Designing a minibinder against the copper chaperone PCu(A)C

Methionine, with its flexible, nonpolar, sulfur-bearing side chain, is the signature residue of this site. It recurs along the strands of the target, the copper chaperone PCu(A)C from Oceanococcus atlanticus. All binding outcomes here are predictions, drawn from computed structures of the target and its 90-residue binder.

Target sequence: MKPLLATLFVVWLSACGAPEPATPMTQAEAVSIEEAWIRETPPGAKVSAGYMRLVNAADAPARLIGATLAEAARAEIHTMFMQDGMMRMRQLENGLEIPARGQAALKVGGDHLMLMGLNTALTSGAQLSLQLQFADGSSTNISVPVKPAMGAADSHAHH

Starting binder sequence: DFFNFDDLFEGAPPELVREFMRKYNRQYRQYRRNMRAVRREMRRGRGKRTEDEELYLQAFAIMGTAGFIEKIQELIKDFREKLAEAERRQ

Backbone model:
């Protein structure tokens, strides 16, 4: 006579000396912006483009999903590519991925930041404040120079 | 009509000039095709386009021209490097 006796000694091991998880770096903190510039426009132009190199120091990918500036109604990330011998352009609606420990580029003739609905001429030598927006909700502001348009400077005389 | 290559080609080996001109002509044909497509879309959509469609057409023209000029500047740089190499062999 005497039923079941289960004495469970549960030893709670405190992980003494276990490191606390580091606060995760935001994508804006992890991504460096290098060689940024905005293309100058003549008066009356309603669009321009921004270019930069994005370098990701984190072990996880980052994604640039948007940008804003006071001089444009909006900014979109676009790609430019050749298909069937034709140049095509399309918005990257899911943004631009920057690989873990890697980089991505916005460059002339490729992926770029399209500045749309310009409210002023963009003049070479100006500095514009550009806010970059990342998929984790983080953002960063950069000061970006406006640089000359290449096409007009390289033209030869016509009749 | 965008470029004059006379100074670039002065004294250059004929095979380098032919290679450059083949690459240039390919790029120029692509550029012209794209600009014809832009002009066609401008004619087709007169009075029918949204403000966004107008912005995209303007963007396509501007970025297409910038991309062409960048490509030709790369070709010029490559030509100068090859010319310098050929001159070192003399």

The binder initially makes most of its contacts through helix 3. Its F60 lies against target M87, R88 and M89, and its M63 against A49, M89, H112 and M114. Binder Y56 hydrogen-bonds to target E76, and binder D52 forms a salt bridge with target R74. Each variant is built on and compared with the reference, the best design so far.

Variant 1. Q58E lowers predicted affinity. In the reference, this helix 3 glutamine rests on target V47 and hydrogen-bonds to the backbone of K46 and V47. Glutamate has a similar shape but is charged and cannot donate a hydrogen bond, which may matter in these particular surroundings. The variant has no reliable modeled pose to confirm that, and it is set aside.

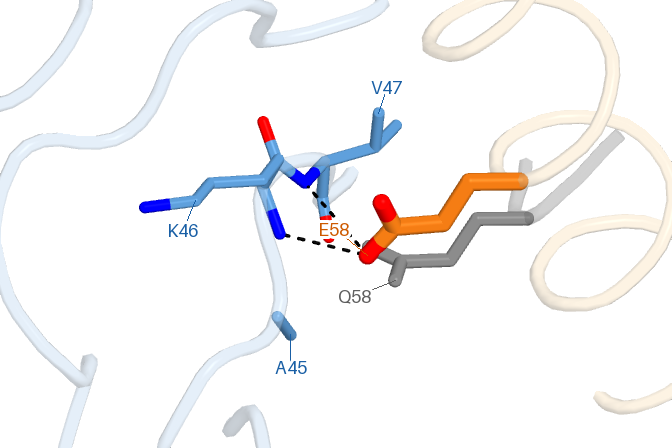
Q58E beside target A45, K46 and V47, with the old side chain gray, the new one orange and target residues blue. Throughout, dashed lines are the polar contacts of just the one model drawn; a bond that most other predictions lack is treated as absent in the text.

Variant 2. With D52K+Q58L, predicted affinity is far lower. Lysine puts a positive charge where binder D52 paired with target R74, and leucine cannot make the side-chain hydrogen bonds of Q58. Either change could be costly, but they arrive together and the binder's placement is uncertain. Neither is kept.

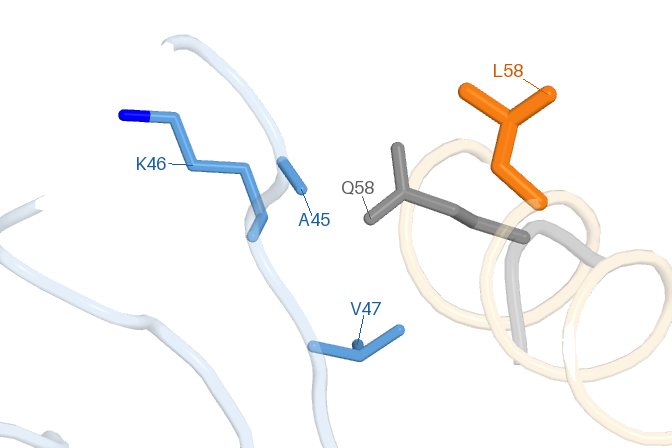
Q58L, with the variant overlaid on the earlier design's pose, near target A45, K46 and V47.

Variant 3. G67V raises predicted affinity. The glycine in helix 3 only grazes target V108 and G109, whereas valine packs against target M80. Elsewhere, binder Q73 gains a hydrogen bond to the target M150 backbone and binder M63 loses contact with target H112. A small nonpolar side chain probably fills space that glycine leaves empty. This variant becomes the reference.

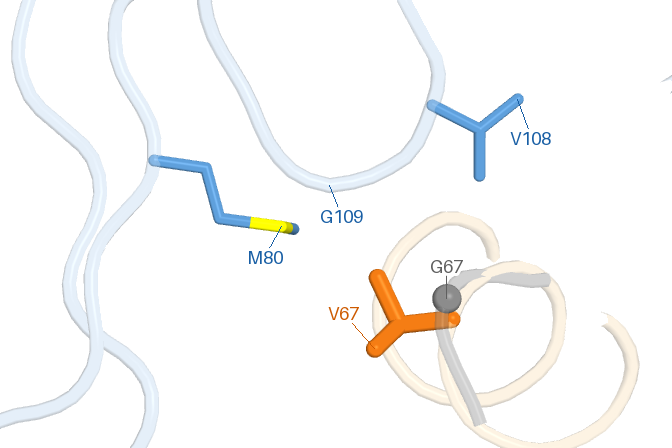
G67V with target M80, V108 and G109.

Variant 4. Predicted affinity is higher again with G64V, one helical turn away. Glycine hardly reaches target M87, but valine packs on it, and binder V67 now does too. Binder M63 regains target H112, while the new Q73 hydrogen bond disappears. The likely benefit is a fuller hydrophobic surface around the methionine. G64V joins G67V in the reference.

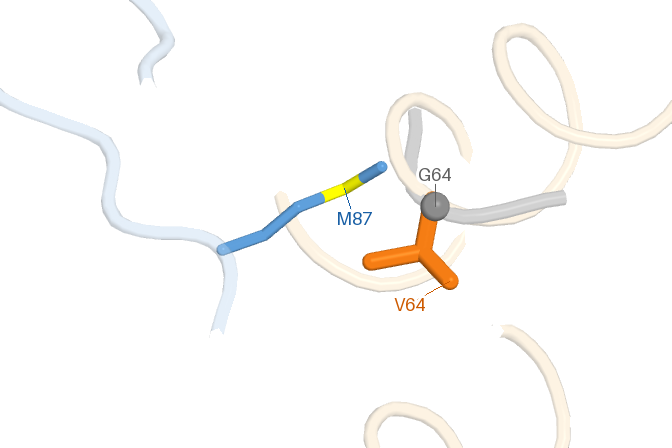
G64V next to target M87.

Variant 5. A66K gives a far lower predicted affinity. This helix 3 alanine sits just within reach of target R39, Y51 and V108. A long, positive lysine could crowd that space or be repelled by the arginine, though the pose is too uncertain to say. Alanine stays.

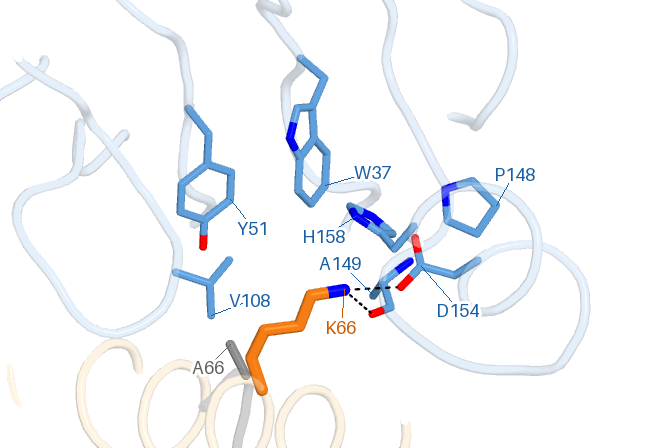
A66K among target W37, Y51, V108, P148, A149, D154 and H158.

Variant 6. D7E leaves predicted affinity essentially unchanged. The aspartate in helix 1 has no stable partner, and the longer glutamate reaches target H158 with a hydrogen bond. Meanwhile, binder F60 loses its packing on target M89. A bond to the target's presumably mobile tail may be worth little, and the substitution is not adopted.

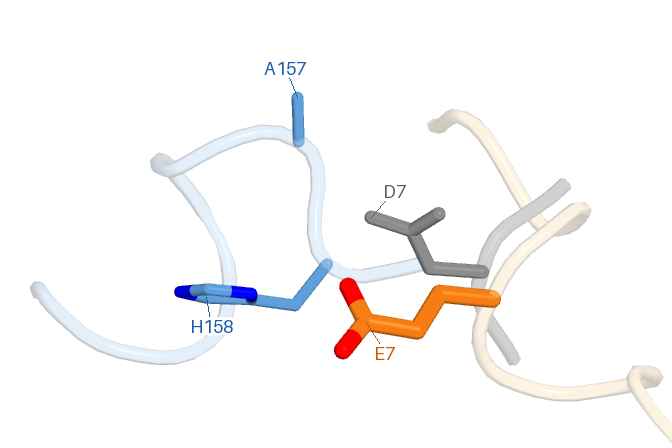
D7E near target A157 and H158.

Variant 7. For N4H, predicted affinity is about the same. Asparagine in the binder's N-terminal loop skims target H158 and H159, and the histidine ring packs against both. Binder Q30 loses a hydrogen bond to the target G85 backbone, among other shifts. Extra contact with the tail again brings no net gain, so the reference stands.

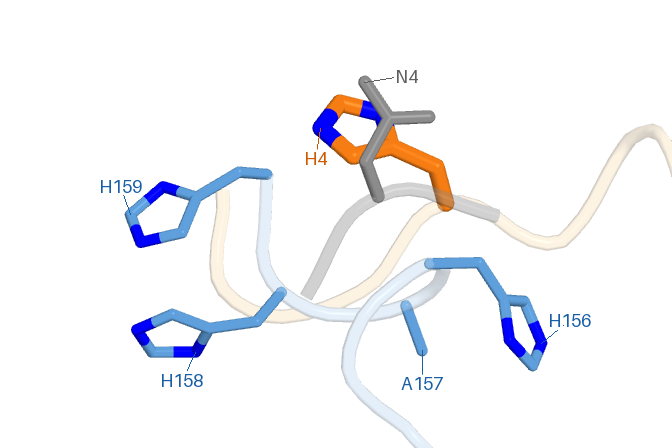
N4H alongside target H156, A157, H158 and H159.

Variant 8. I69K makes no appreciable difference to predicted affinity. Both side chains pack on target M150 from helix 3, and binder Q73 replaces F3 as another partner of that methionine. Lysine's hydrocarbon stem can plausibly stand in for isoleucine if its charged tip stays in water. The reference keeps I69.

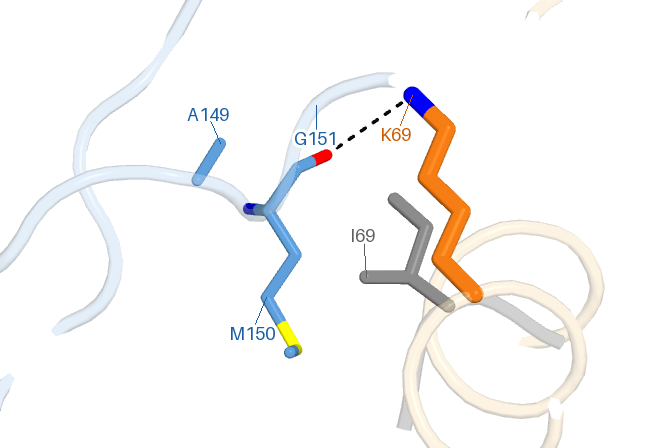
I69K beside target A149, M150 and G151.

Variant 9. Predicted affinity holds steady with D7T+Q30L. Threonine gains packing on target A157 and H158, while leucine in helix 2 gives up the glutamine's hydrogen bond to the target G85 backbone. The effects may cancel, or both may be small. The pair is not carried forward.

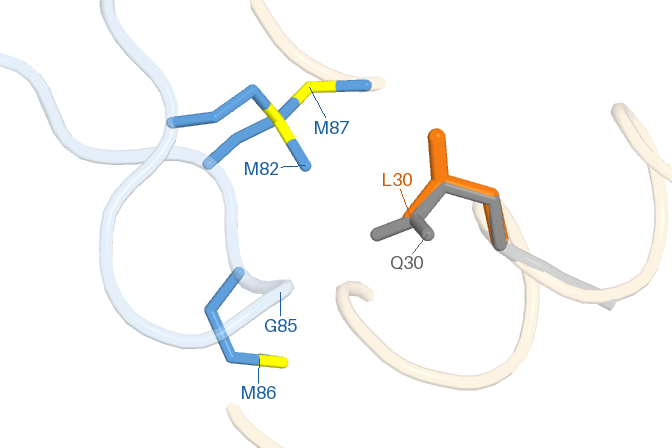
Q30L with target M82, G85, M86 and M87.

Variant 10. N34R+V67Q sends predicted affinity far lower. In the reference, both residues pack on target M87, and N34, in helix 2, also hydrogen-bonds to its backbone. A bulky charged arginine and a polar glutamine plausibly spoil that snug setting. With no dependable pose and two changes at once, the cost cannot be divided between them. Both are dropped.

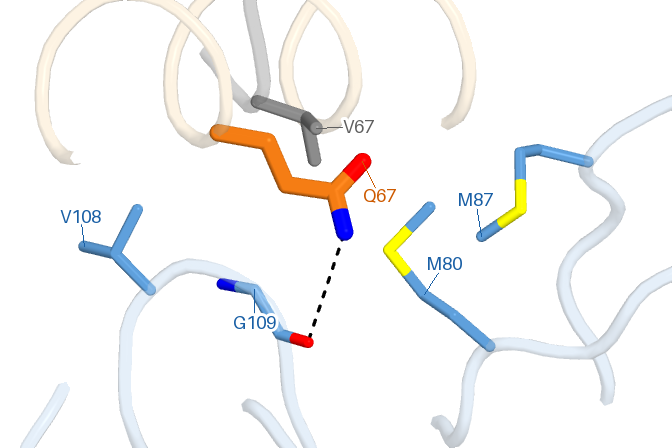
V67Q near target M80, M87, V108 and G109.

Variant 11. Q30G+R33L leaves predicted affinity about level. Glycine removes the hydrogen bond to target G85, and leucine packs on target M86 as the arginine did. That bond has now been removed by two different substitutions without evident cost, suggesting that it is dispensable. The reference is unchanged.

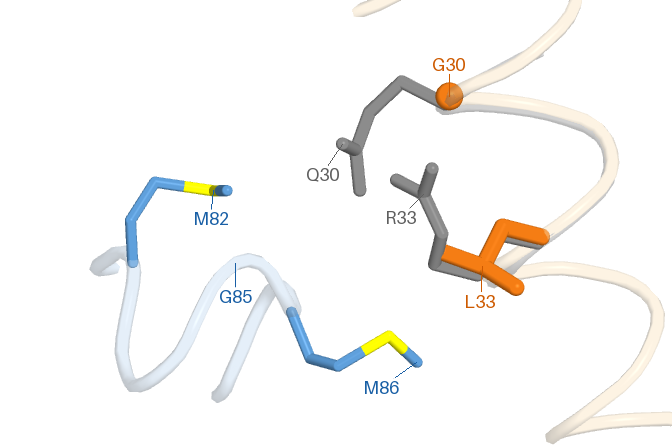
Q30G+R33L facing target M82, G85 and M86.

Variant 12. N34Q+E87R has a higher predicted affinity. Glutamine keeps both the asparagine's packing on target M87 and its backbone hydrogen bond. Binder position 87, in helix 3, has no stable target contact before or after. Binder A59 gains contact with target V47, and Y56 loses packing on target E76. The longer amide may fit better, or the charge reversal may act indirectly, but the contacts give no clear explanation. Both substitutions enter the reference.

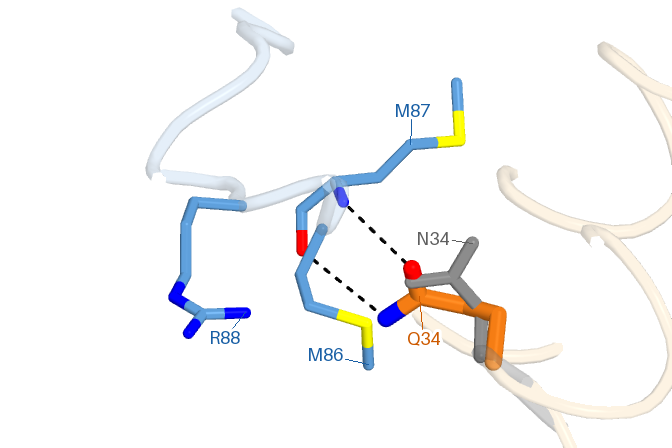
N34Q against target M86, M87 and R88.

Variant 13. Q58E+I62A brings predicted affinity higher. Glutamate still packs on target K46 and V47 and bonds to the K46 backbone, but loses the glutamine's contact with A45 and its bond to V47. Binder I62 only brushes target R39, A45 and V47, and alanine brushes V47 alone. These thinner contacts do not account for the gain. Q58E alone lowered predicted affinity in variant 1, so context seems to matter: the smaller neighbor, or the substitutions adopted since, may accommodate it. The pair is carried forward.

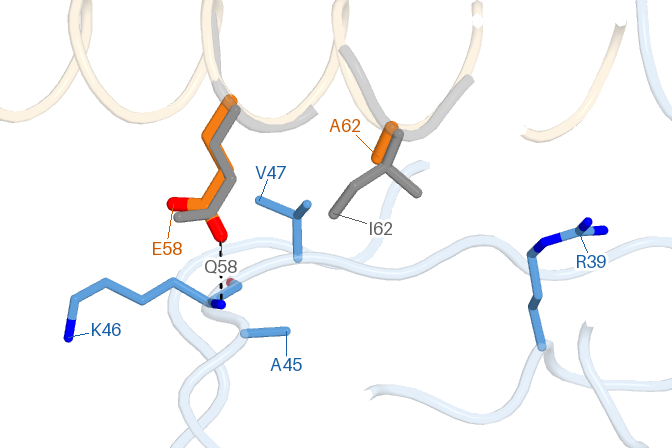
Q58E+I62A with target R39, A45, K46 and V47.

Variant 14. Predicted affinity is far lower with A59W. The alanine in helix 3 fits against target V47 and M114, in the midst of the interface. Tryptophan's double ring is probably too large to let the helix settle there, and no trustworthy pose emerges. A59 remains.

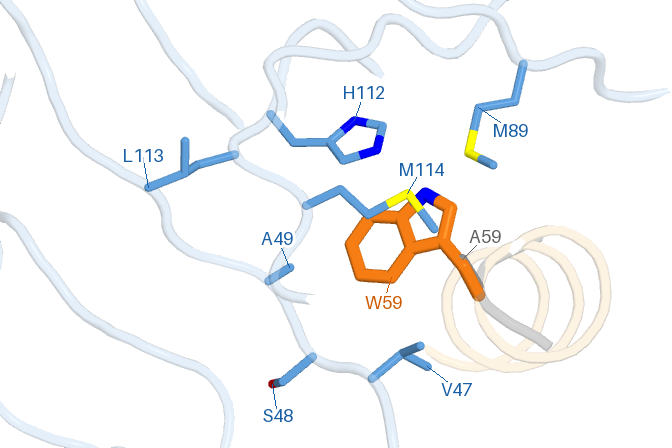
A59W among target V47, S48, A49, M89, H112, L113 and M114.

Variant 15. F3Y+A66I results in lower predicted affinity. In the N-terminal loop, tyrosine keeps target M150 but exchanges D154 for A157. Isoleucine adds target V108 to the alanine's contact with R39. However, binder F2 loses target M150, and binder V64 loses target M87. Bulk at position 66 may displace the helix, which would fit A66K, but the tyrosine could also be responsible. Neither is retained.

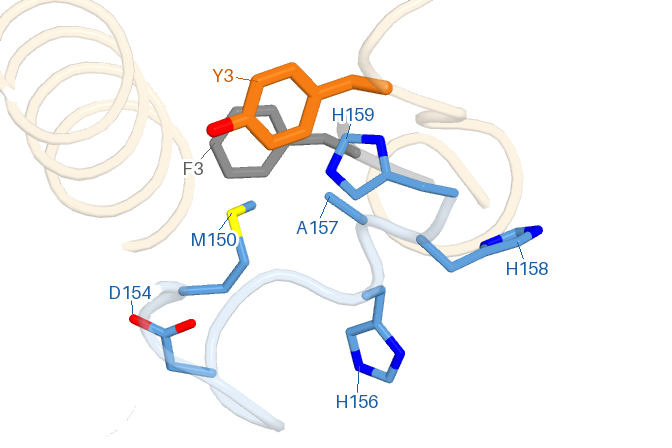
F3Y near target M150, D154, H156, A157, H158 and H159.

Variant 16. R33M leaves predicted affinity roughly where it was. By now the arginine only skims target G85 and M86, and methionine skims just M86. Binder F2 also slips off target M150. As with R33L, the positive charge appears unnecessary at this edge, and the reference stays.

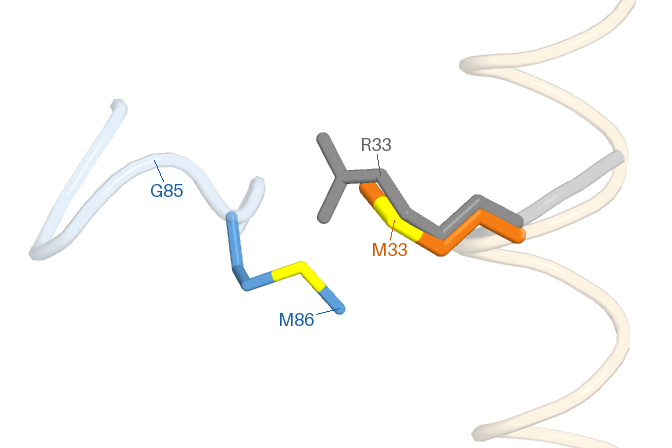
R33M beside target G85 and M86.

Variant 17. With N4S+A37P, predicted affinity shows no real change. Serine, like asparagine, stays at the fringe of the target's histidine-rich tail. Proline in helix 2 packs on target M86, which alanine scarcely reached, and binder Q34 gains a bond to the target G85 backbone. Proline's tendency to distort helices, or the loss of binder F2's contact with target M150, may offset these additions. The pair is not kept.

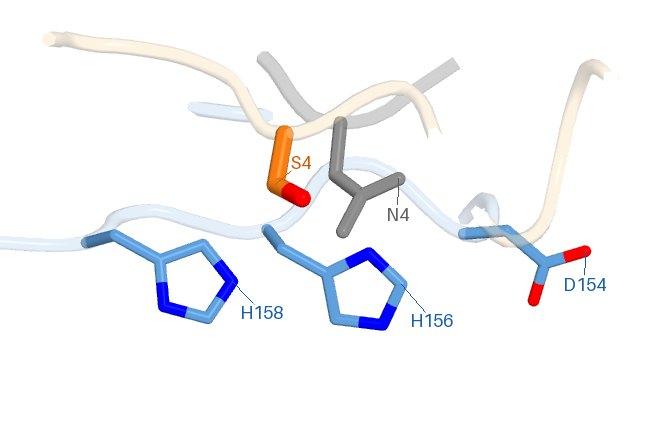
N4S with target D154, H156 and H158.

The best design overall is variant 13, which carries N34Q+Q58E+I62A+G64V+G67V+E87R. Its predicted affinity is far higher than that of the starting binder, and its interface is modeled with confidence.

Final binder sequence: DFFNFDDLFEGAPPELVREFMRKYNRQYRQYRRQMRAVRREMRRGRGKRTEDEELYLEAFAAMVTAVFIEKIQELIKDFREKLAEARRRQ

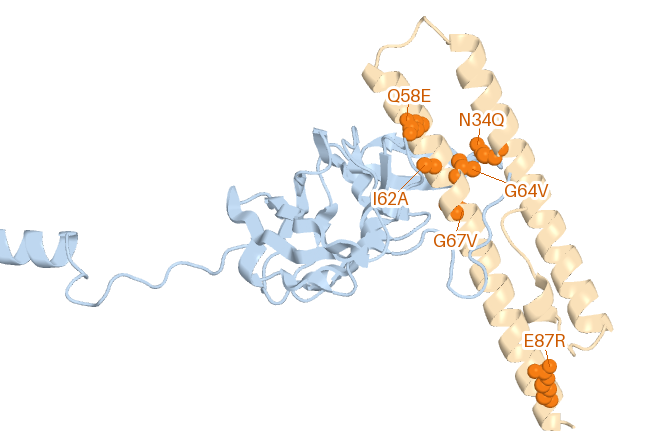
The whole final complex, with the target pale blue, the binder pale orange and side chains that differ from the start as orange spheres.

For this target, the predictions favor a helix that lays nonpolar side chains across the methionine-rich strands. Binder F60 and M63 form the center, covering target M80, M87, M89 and M114 between them, while Y56 hydrogen-bonds to target E76 and Q91. These three were never varied, so their importance is inferred from contacts. The clearest gains come from valine in place of glycine at binder positions 64 and 67, both against target M87.

Around that center, the modeled complexes favor an amide at binder position 34 that bonds to the target M87 backbone, an acidic residue at 52 opposite target R74, and small side chains at 59 and 66. Glutamate at 58 is favored only in the later design with alanine at 62. Binder positions 4, 7, 30, 33, 37 and 69 tolerate the changes tried, and added contacts with the target's tail offer no predicted benefit.

The predictions argue against a large ring at binder position 59, lysine at 66, the combination of arginine at 34 with glutamine at 67, and giving up the salt bridge at 52 together with the hydrogen bonds at 58.